Biochemist: How does a nanobody grip a surface where greasy aromatic rings lie among charged side chains that prefer water? That is the problem at this largely strand-built site on a bacterial VOC domain-containing protein.

The target is: MSETTKPNPVTPYLSVRNGIEAISFYEQAFGAEEAERYEFEGKLGHAALRINGGVIFMADEFPEHEAMTGNVAPPTLGDRTTFTISLQVDDADAWHQRAVEAGCTSIRDVTEEFFGRHGKVRDPYGHVWSLVTMKAKA

The starting nanobody is: DVQLQESGGGLVQAGGSLRLSCAASGSDLDFFVRGWWRQAPGKEREFVARILYNIGTSLADSVKGRFTISIDSAENTLALQMNRLKPEDTAVYYCFAFRGRDYWGQGTQVTVSS

Predicted starting complex, target first:
Amino acid sequence: MSETTKPNPVTPYLSVRNGIEAISFYEQAFGAEEAERYEFEGKLGHAALRINGGVIFMADEFPEHEAMTGNVAPPTLGDRTTFTISLQVDDADAWHQRAVEAGCTSIRDVTEEFFGRHGKVRDPYGHVWSLVTMKAKA
Amino acid sequence: DVQLQESGGGLVQAGGSLRLSCAASGSDLDFFVRGWWRQAPGKEREFVARILYNIGTSLADSVKGRFTISIDSAENTLALQMNRLKPEDTAVYYCFAFRGRDYWGQGTQVTVSS
């Protein structure tokens, strides 16, 4: 039984191209578990993915609706984004390697920082993720 | 639990108008998708119109320009305004909602006479 019956106050809603394929990619790359999926006309209208205890939403971009929604996928912005998702994980090295093996491009290999281990990837849909294992506090 | 109830169906002459409504009762669900499907005798259920939370409105080609879908958020009521009705619009019209799973209404009959 899920203990996350309430929505998070802040939930990223990612816009992508080829969102149906993207669900499978995030399952492979980040161990995502599909919680919701609504498709129509060969596109992804809405999905909720559970990743490491958190949740993201995702949908295809619909250019015909952009003026009303403000939603665009990274390829429409020339493969640029305005944010990074910071994903707290138990083993940043393992998660970074898994992401790269699934098709992410490494922006930053995992290194030791003052706060812990940190690596950074760009996924095939253009979104950017930091993978962070924080140092334990005494 | 969520229950959907359609109203506003009936008999109308071709060229006329009807407005269907769908009330949702149950918990405080915010649906990610709301819409209308229809089923004519001997045919499969087909898409008519929908609103997706983060995307907007889509209508079937056969009803574009004639039908309008809307939500009255104060009443939590989904509506379908059907104008310039044709005999081929005759069907049972079903209210639809999605939040984690599909929810369907019981249907309301629309009959368009020539």
């Amino acid at each position: 039984m899920s203990e996350t019956t309430k929505p998070n106050p802040v939930t990223p809603y990612l816009s992508v191209r080829n969102g149906i394929e993207a669900i499978s990619f995030y399952e492979q790359a980040f161990g995502a578990e599909e919680a919701e999926r609504y498709e129509f006309e060969g596109k992804l209208g809405h999905a909720a993915l559970r990743i490491n205890g958190g949740v993201i939403f995702m949908a295809d971009e619909f250019p015909e609706h952009e003026a009303m929604t403000g939603n665009v996928a990274p390829p429409t912005l020339g493969d640029r984004t305005t944010f990074t998702i910071s994903l707290q994980v138990d083993d940043a090295d393992a998660w970074h390697q898994r992401a790269v093996e699934a098709g992410c491009t490494s922006i930053r290999d995992v290194t030791e920082e003052f706060f812990g281990r940190h690596g950074k990837v760009r996924d095939p849909y253009g979104h950017v993720w930091s993978l962070v294992t924080m140092k334990a506090k005494a | 639990d969520v229950q959907l109830q359609e109203s506003g169906g009936g008999l109308v002459q071709a060229g006329g108008s009807l407005r269907l409504s769908c009330a949702a009762s149950g918990s405080d669900l915010d649906f990610f998708v709301r819409g209308w499907w229809r089923q004519a005798p001997g045919k499969e259920r087909e898409f008519v119109a929908r609103i997706l939370y983060n995307i907007g409105t889509s209508l079937a080609d056969s009803v574009k320009g004639r039908f309008t879908i809307s939500i009255d958020s104060a009443e939590n009521t989904l509506a379908l305004q059907m104008n310039r009705l044709k005999p081929e619009d005759t069907a049972v019209y079903y209210c639809f909602a999605f939040r984690g799973r599909d929810y369907w209404g019981q249907g309301t009959q629309v009959t368009v006479s020539s």

Structural biologist: Initially, the binder's CDR2 lies over target Tyr13, Tyr38, Phe40, Phe62 and His65, while CDR1 and CDR3 meet the region around target Glu36 and Tyr38. Numbering is sequential along each chain, with no antibody scheme. All structures and effects here are a model's predictions, plausible but not confirmed by measurement. Each mutant is built on and compared with the best design so far, the reference.

Biochemist: What does Leu52→Asn do in CDR2?

Structural biologist: It is predicted to bind far worse. Leucine rests against target Tyr38 and Phe40, and a polar amide may cover those rings poorly, though the mutant has no reliable modelled placement to check.

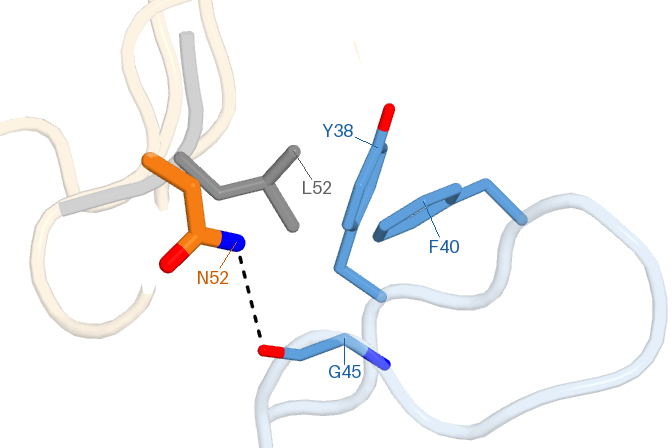
Leu52→Asn beside target Tyr38, Phe40 and Gly45, with the old side chain gray, the new one orange and target residues blue. Each close-up shows one of several predicted models, with close polar atoms joined by dashes; the text goes by what most predictions agree on, which may be fewer bonds.

Biochemist: And Leu52→Asn/Asn54→Gly?

Structural biologist: Predicted binding is again far worse. Glycine removes the side chain that meets target Tyr13 and fails to rescue Asn52. The complex is too uncertain to describe new contacts.

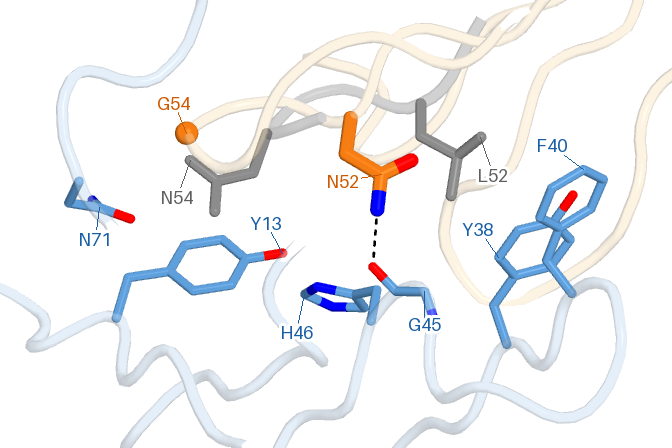
Leu52→Asn/Asn54→Gly near target Tyr13, Tyr38 and Phe40.

Biochemist: What about Arg50→His/Ile55→Thr, also in CDR2?

Structural biologist: This mutant is predicted to bind better and becomes the reference. His50 gives up arginine's salt bridge to target Glu41, but keeps the hydrogen bond to Tyr38 and lies against both Tyr38 and Phe40. Thr55 trades target Phe40 for Thr69, retaining Phe62 and His65. The binder's Phe47 now reaches target Phe40 and Glu41, and binder Thr57 makes a backbone hydrogen bond to target His65, although Leu52 leaves its two aromatic partners. Smaller side chains may let the framework approach, but neither mutation can take sole credit.

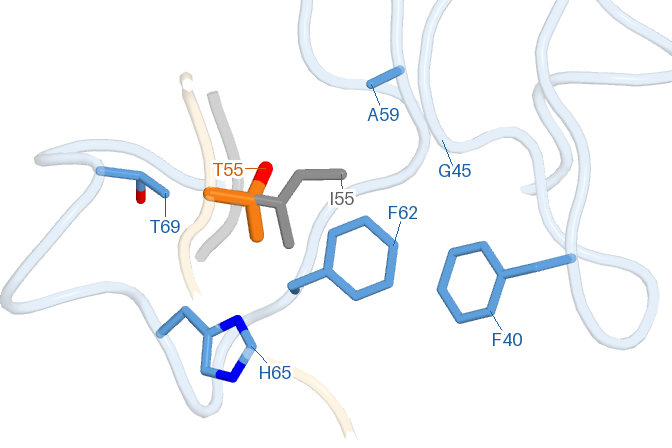
Ile55→Thr among target Phe40, Phe62, His65 and Thr69.

Biochemist: From there, how does His50→Trp/Ser58→His fare in that loop?

Structural biologist: Far worse binding is predicted, with no dependable arrangement of the partners. Tryptophan may be too large for histidine's place against target Tyr38 and Phe40. Replacing Ser58, which only grazes target His65, could also contribute.

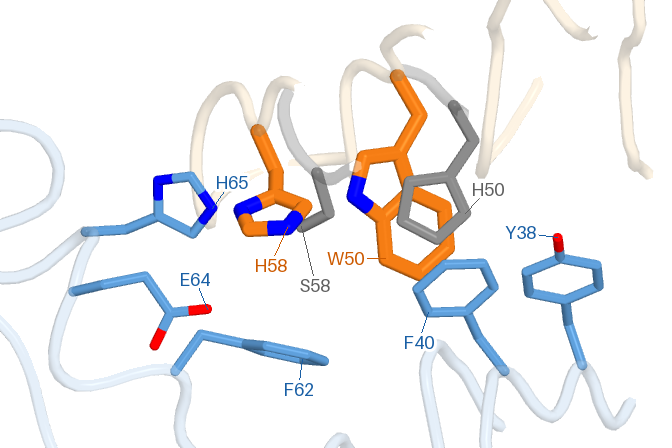
His50→Trp/Ser58→His with target Tyr38, Phe40 and His65.

Biochemist: What happens with Tyr53→Phe/Arg99→Gly, spanning CDR2 and CDR3?

Structural biologist: The pair is predicted to bind worse. Without its hydroxyl, the ring at 53 moves from target Tyr13 to His46, and binder Asn54 also loses target Tyr13. Gly99 gives up a marginal contact with target Glu36 and may loosen CDR3. Either change could be responsible.

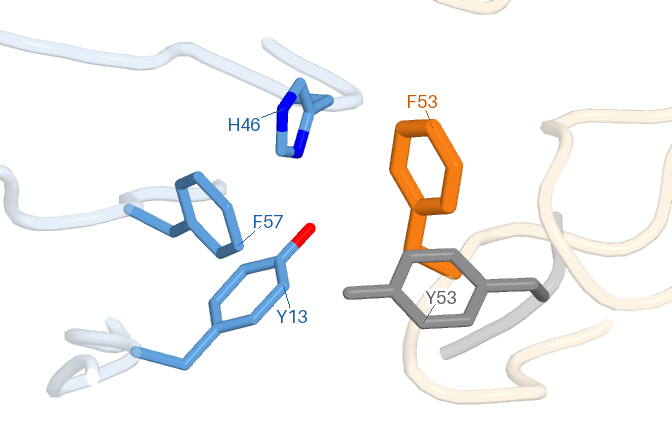
Tyr53→Phe beside target Tyr13, His46 and Phe57.

Biochemist: And Phe32→Asp/Phe96→Asp, in CDR1 and CDR3?

Structural biologist: The model predicts much worse binding and cannot place this nanobody with confidence. Phe32 normally covers target His46 and Phe57, while Phe96 meets target Tyr38. Aspartates remove that aromatic surface and add charges that are probably costly to bury, especially near target Glu36.

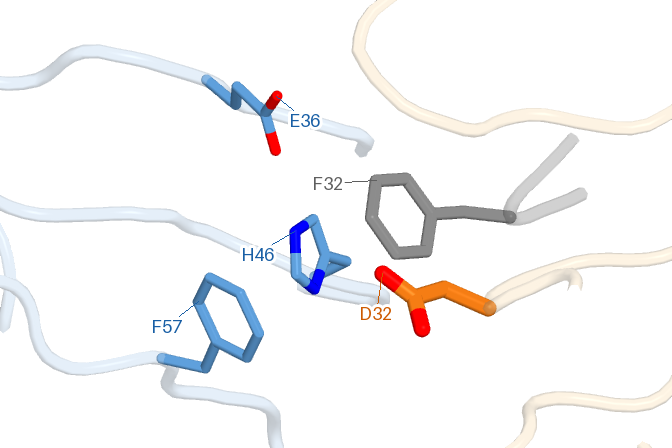
Phe32→Asp near target Glu36, His46 and Phe57.

Biochemist: Back in CDR2, what of Leu52→Ser/Asn54→Glu?

Structural biologist: It is predicted to bind about as well, so the reference stays. Leu52 here touches target Gly45, whereas serine just brushes target Met68. Glu54 keeps the contact with target Tyr13. Leucine may be easier to replace now that it no longer covers the aromatic pair.

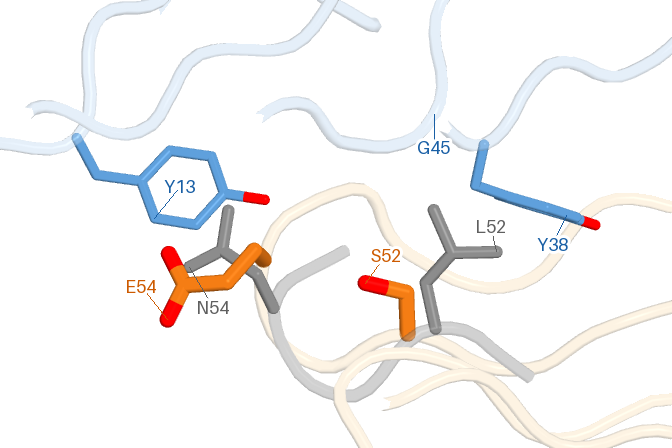
Leu52→Ser/Asn54→Glu with target Tyr13, Tyr38 and Gly45.

Biochemist: How about Thr55→Asn/Phe98→Gln, in CDR2 and CDR3?

Structural biologist: That one is predicted to bind worse. Asn55 loses threonine's contacts with target Phe62, His65 and Thr69. Gln98 hydrogen-bonds to the backbone of target Arg37 but leaves Glu36, which also loses its bond to the binder's Gly100 backbone. The new hydrogen bond apparently cannot repay those losses.

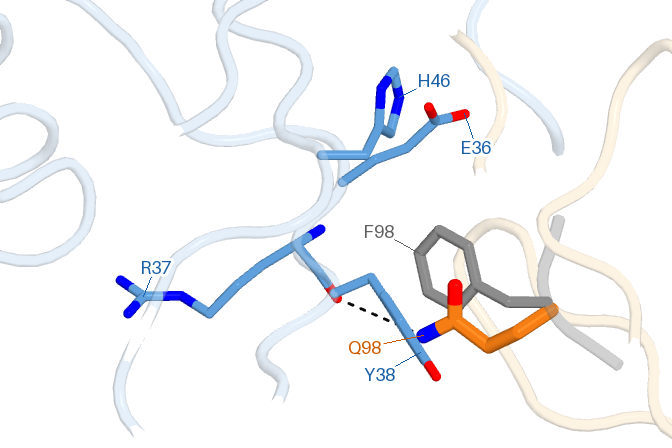
Phe98→Gln beside target Glu36, Arg37 and Tyr38.

Biochemist: What does Asn54→Trp do alone?

Structural biologist: Predicted binding is essentially unchanged, and the mutation is not kept. The indole retains target Tyr13 and adds His46, while binder Phe98 slips off target Glu36. A larger side chain can reach further without any net benefit.

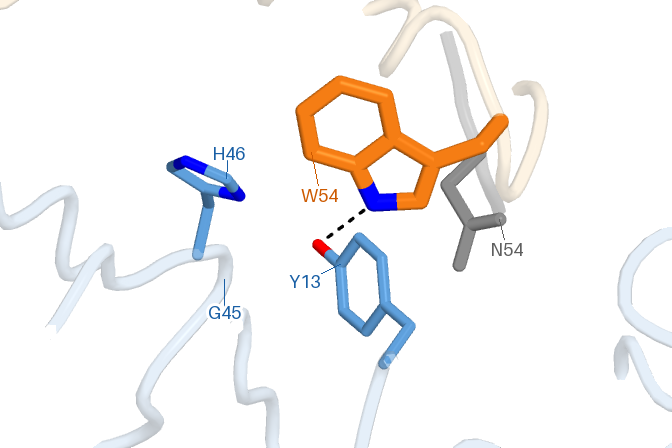
Asn54→Trp near target Tyr13, Gly45 and His46.

Biochemist: And Phe98→Met in CDR3?

Structural biologist: Better binding is predicted, and Met98 joins the reference. It keeps target Glu36 and Tyr38 and exchanges Arg37 for His46. A flexible, nonpolar chain may fit between these strand residues more easily than a rigid ring. Elsewhere, binder Phe32 regains target Glu36, binder Leu52 regains target Tyr38, and the hydrogen bond to target His65 passes from binder Thr57 to Ser58.

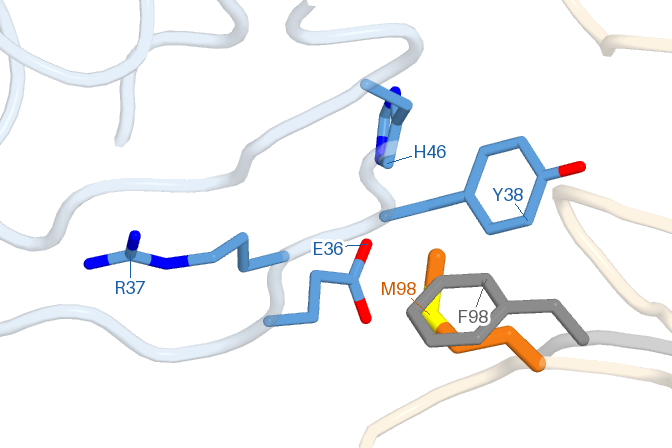
Phe98→Met among target Glu36, Arg37, Tyr38 and His46.

Biochemist: What follows from Thr57→Pro in CDR2?

Structural biologist: The mutant is predicted to bind much the same, so the reference stands. Both residues only skim target His65, and the loss of binder Ser58's hydrogen bond to it has no evident net cost.

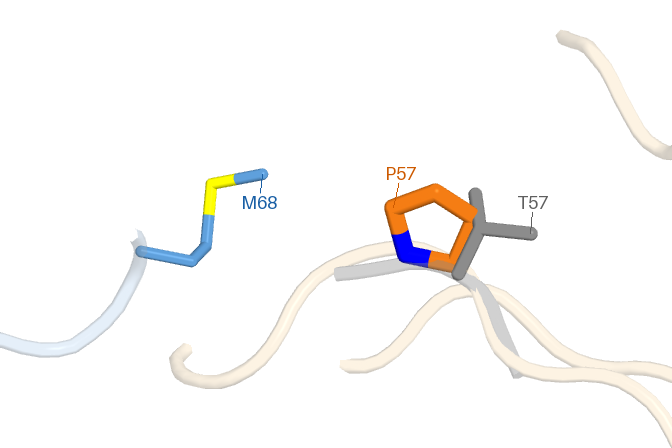
Thr57→Pro beside target Met68.

Biochemist: How does His50→Met/Ser58→His compare?

Structural biologist: It is predicted to bind far worse. Met50 still lies against target Tyr38 and Phe40 but loses the hydrogen bond to Tyr38. His58 bonds to target His65 and adds contacts with Phe40 and Phe62. The missing bond may matter, yet both mutants that replace His50 also carry His58, so the causes cannot be separated.

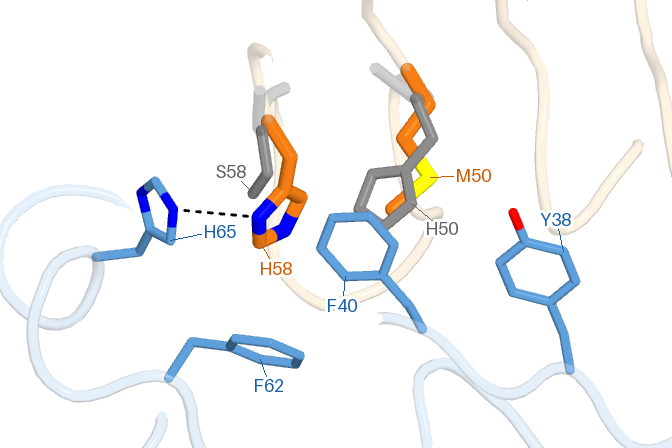
His50→Met/Ser58→His with target Tyr38, Phe40, Phe62 and His65.

Biochemist: And Thr57→Pro/Ser58→Gln?

Structural biologist: Together they are predicted to bind better, and both are carried forward. Gln58 rests against target His65 in place of serine's hydrogen bond, Pro57 stays peripheral, and the binder's framework Trp37 gains a hydrogen bond to target Tyr38. Since proline alone is neutral, the gain probably comes from glutamine, by itself or in concert with proline.

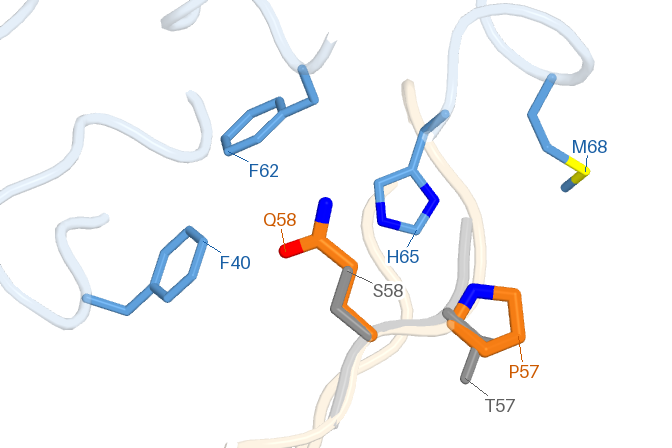
Thr57→Pro/Ser58→Gln near target Phe40, Phe62, His65 and Met68.

Biochemist: What about Val33→Ser/Gly100→Pro, in CDR1 and CDR3?

Structural biologist: The prediction is far worse binding. Ser33 loses valine's contact with target Tyr38, and Pro100 loses the backbone hydrogen bond to target Glu36, as fits a residue with no amide hydrogen. Binder Phe32 also parts from that glutamate.

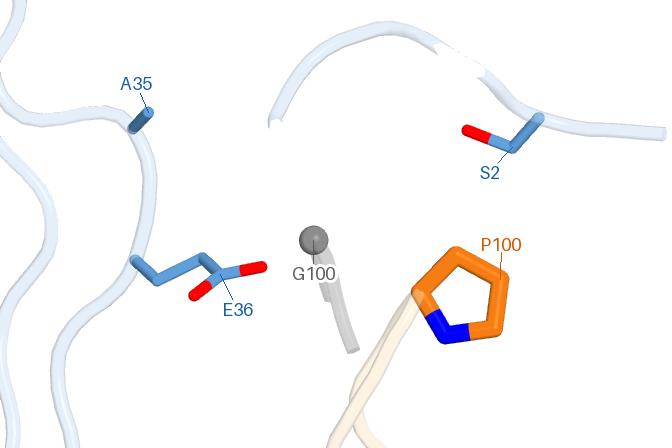
Gly100→Pro beside target Ala35 and Glu36.

Biochemist: And Thr55→Gln/Gly100→Pro?

Structural biologist: This combination is predicted to bind worse. The backbone bond to target Glu36 disappears again, and the longer Gln55 keeps target Phe62 but loses His65 and Thr69. Proline is a suspect in both mutants, though neither isolates it.

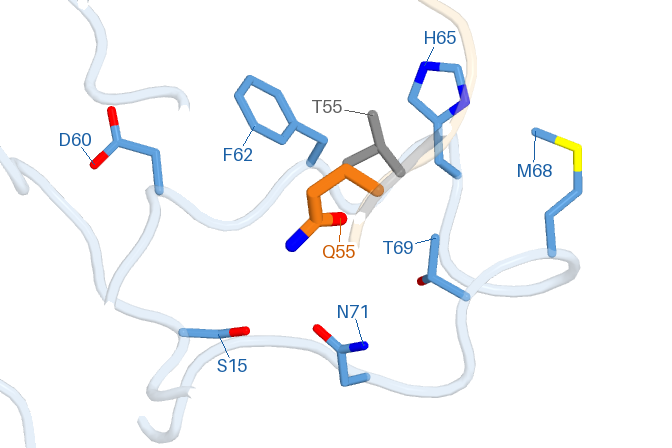
Thr55→Gln among target Phe62, His65 and Thr69.

Biochemist: What comes of Tyr53→Ser/Asn54→Leu in CDR2?

Structural biologist: Binding is predicted to be worse. Ser53 no longer reaches target Tyr13, while Leu54 preserves asparagine's contacts with target Tyr13 and Thr69. Given the tolerance for other residues at 54, the missing ring is the likelier cause.

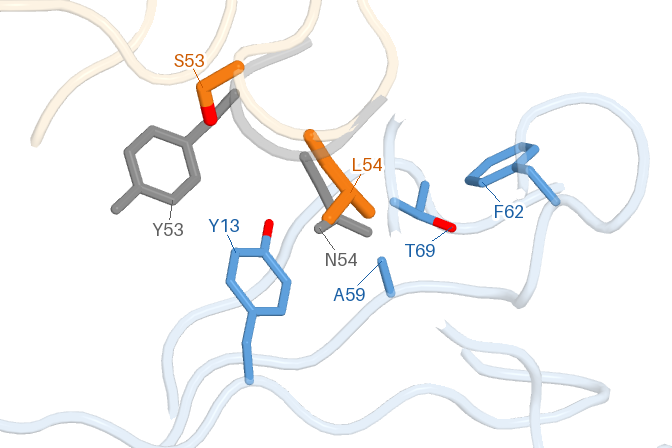
Tyr53→Ser/Asn54→Leu near target Tyr13 and Thr69.

Biochemist: How does Met98→Tyr/Arg99→Lys do in CDR3?

Structural biologist: It is predicted to bind worse. Tyr98 leaves target His46 and bonds to the backbone of target Arg37, while Lys99, like arginine, hardly meets the target. The hydrogen bonds from binder Trp37 and Gly100 both vanish. As with Gln98, reaching that backbone may shift CDR3 unfavorably.

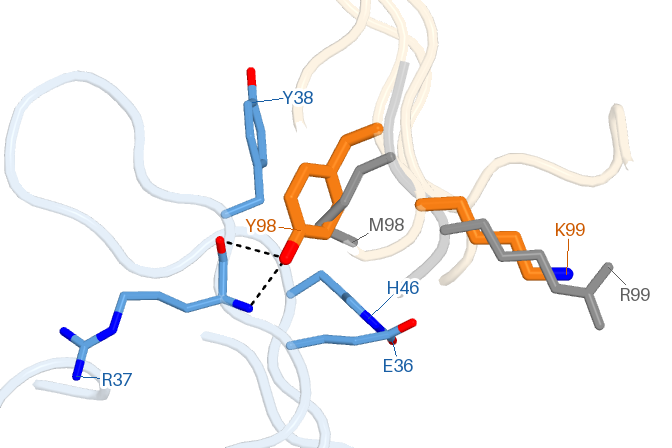
Met98→Tyr/Arg99→Lys with target Glu36, Arg37, Tyr38 and His46.

Biochemist: And Leu52→Phe/Pro57→Thr in CDR2?

Structural biologist: Much worse binding is predicted. Phe52 keeps target Gly45 but swaps Tyr38 for His46, and Thr57 remains at the edge. Binder Trp37 loses its bond to target Tyr38, and binder Thr55 and Met98 lose target Thr69 and Glu36, respectively. The bulky ring may displace its neighbors, although removing proline could matter beside Gln58.

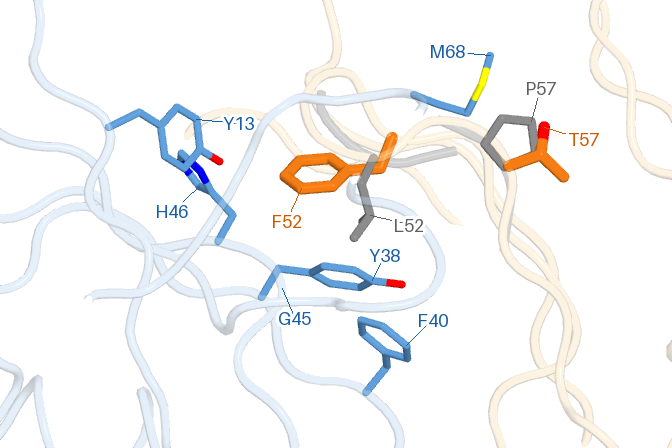
Leu52→Phe/Pro57→Thr near target Tyr38, Gly45, His46 and Met68.

Biochemist: Which design comes out best overall?

Structural biologist: The one carrying Arg50→His/Ile55→Thr/Thr57→Pro/Ser58→Gln/Phe98→Met. It is predicted to bind far better than the start, with a confidently modelled interface.

Its sequence is: DVQLQESGGGLVQAGGSLRLSCAASGSDLDFFVRGWWRQAPGKEREFVAHILYNTGPQLADSVKGRFTISIDSAENTLALQMNRLKPEDTAVYYCFAMRGRDYWGQGTQVTVSS

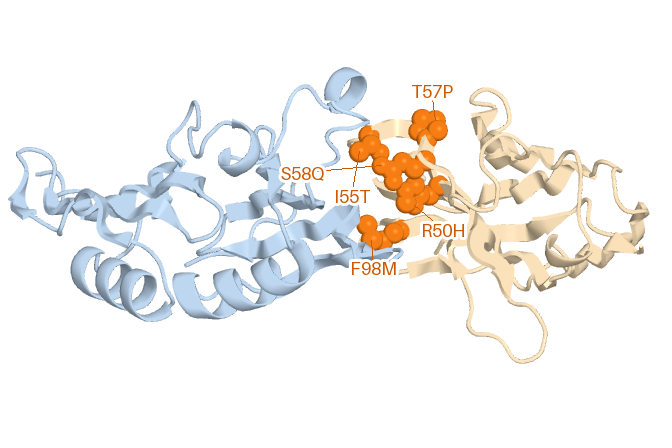
The whole final complex, with the target pale blue, the binder pale orange and side chains that differ from the start as orange spheres.

Biochemist: So what does this target want from a binder?

Structural biologist: The predictions favor surrounding target Tyr38 with both nonpolar surface and hydrogen-bond partners. The binder's Val33, Leu52 and Phe96 supply the former, and its His50 and Trp37 the latter, while also joining its Phe47 over target Phe40. Around target Glu36 and His46, they favor a binder with an aromatic residue at 32, flexible methionine at 98 and a backbone free to hydrogen-bond at 100. Toward target Tyr13, the preference is tyrosine at 53, with latitude at 54. Near target His65, it is compact threonine at 55 and glutamine at 58, alongside proline at 57.

The changes to avoid, mostly judged in pairs, are aspartates at 32 and 96, serine at 33 or 53, asparagine or phenylalanine at 52, amides at 55, glutamine or tyrosine at 98, proline at 100, and replacing His50 while putting histidine at 58. Side chains that fit while preserving their neighbors' contacts tend to fare better in the predictions than those that merely touch more of the target.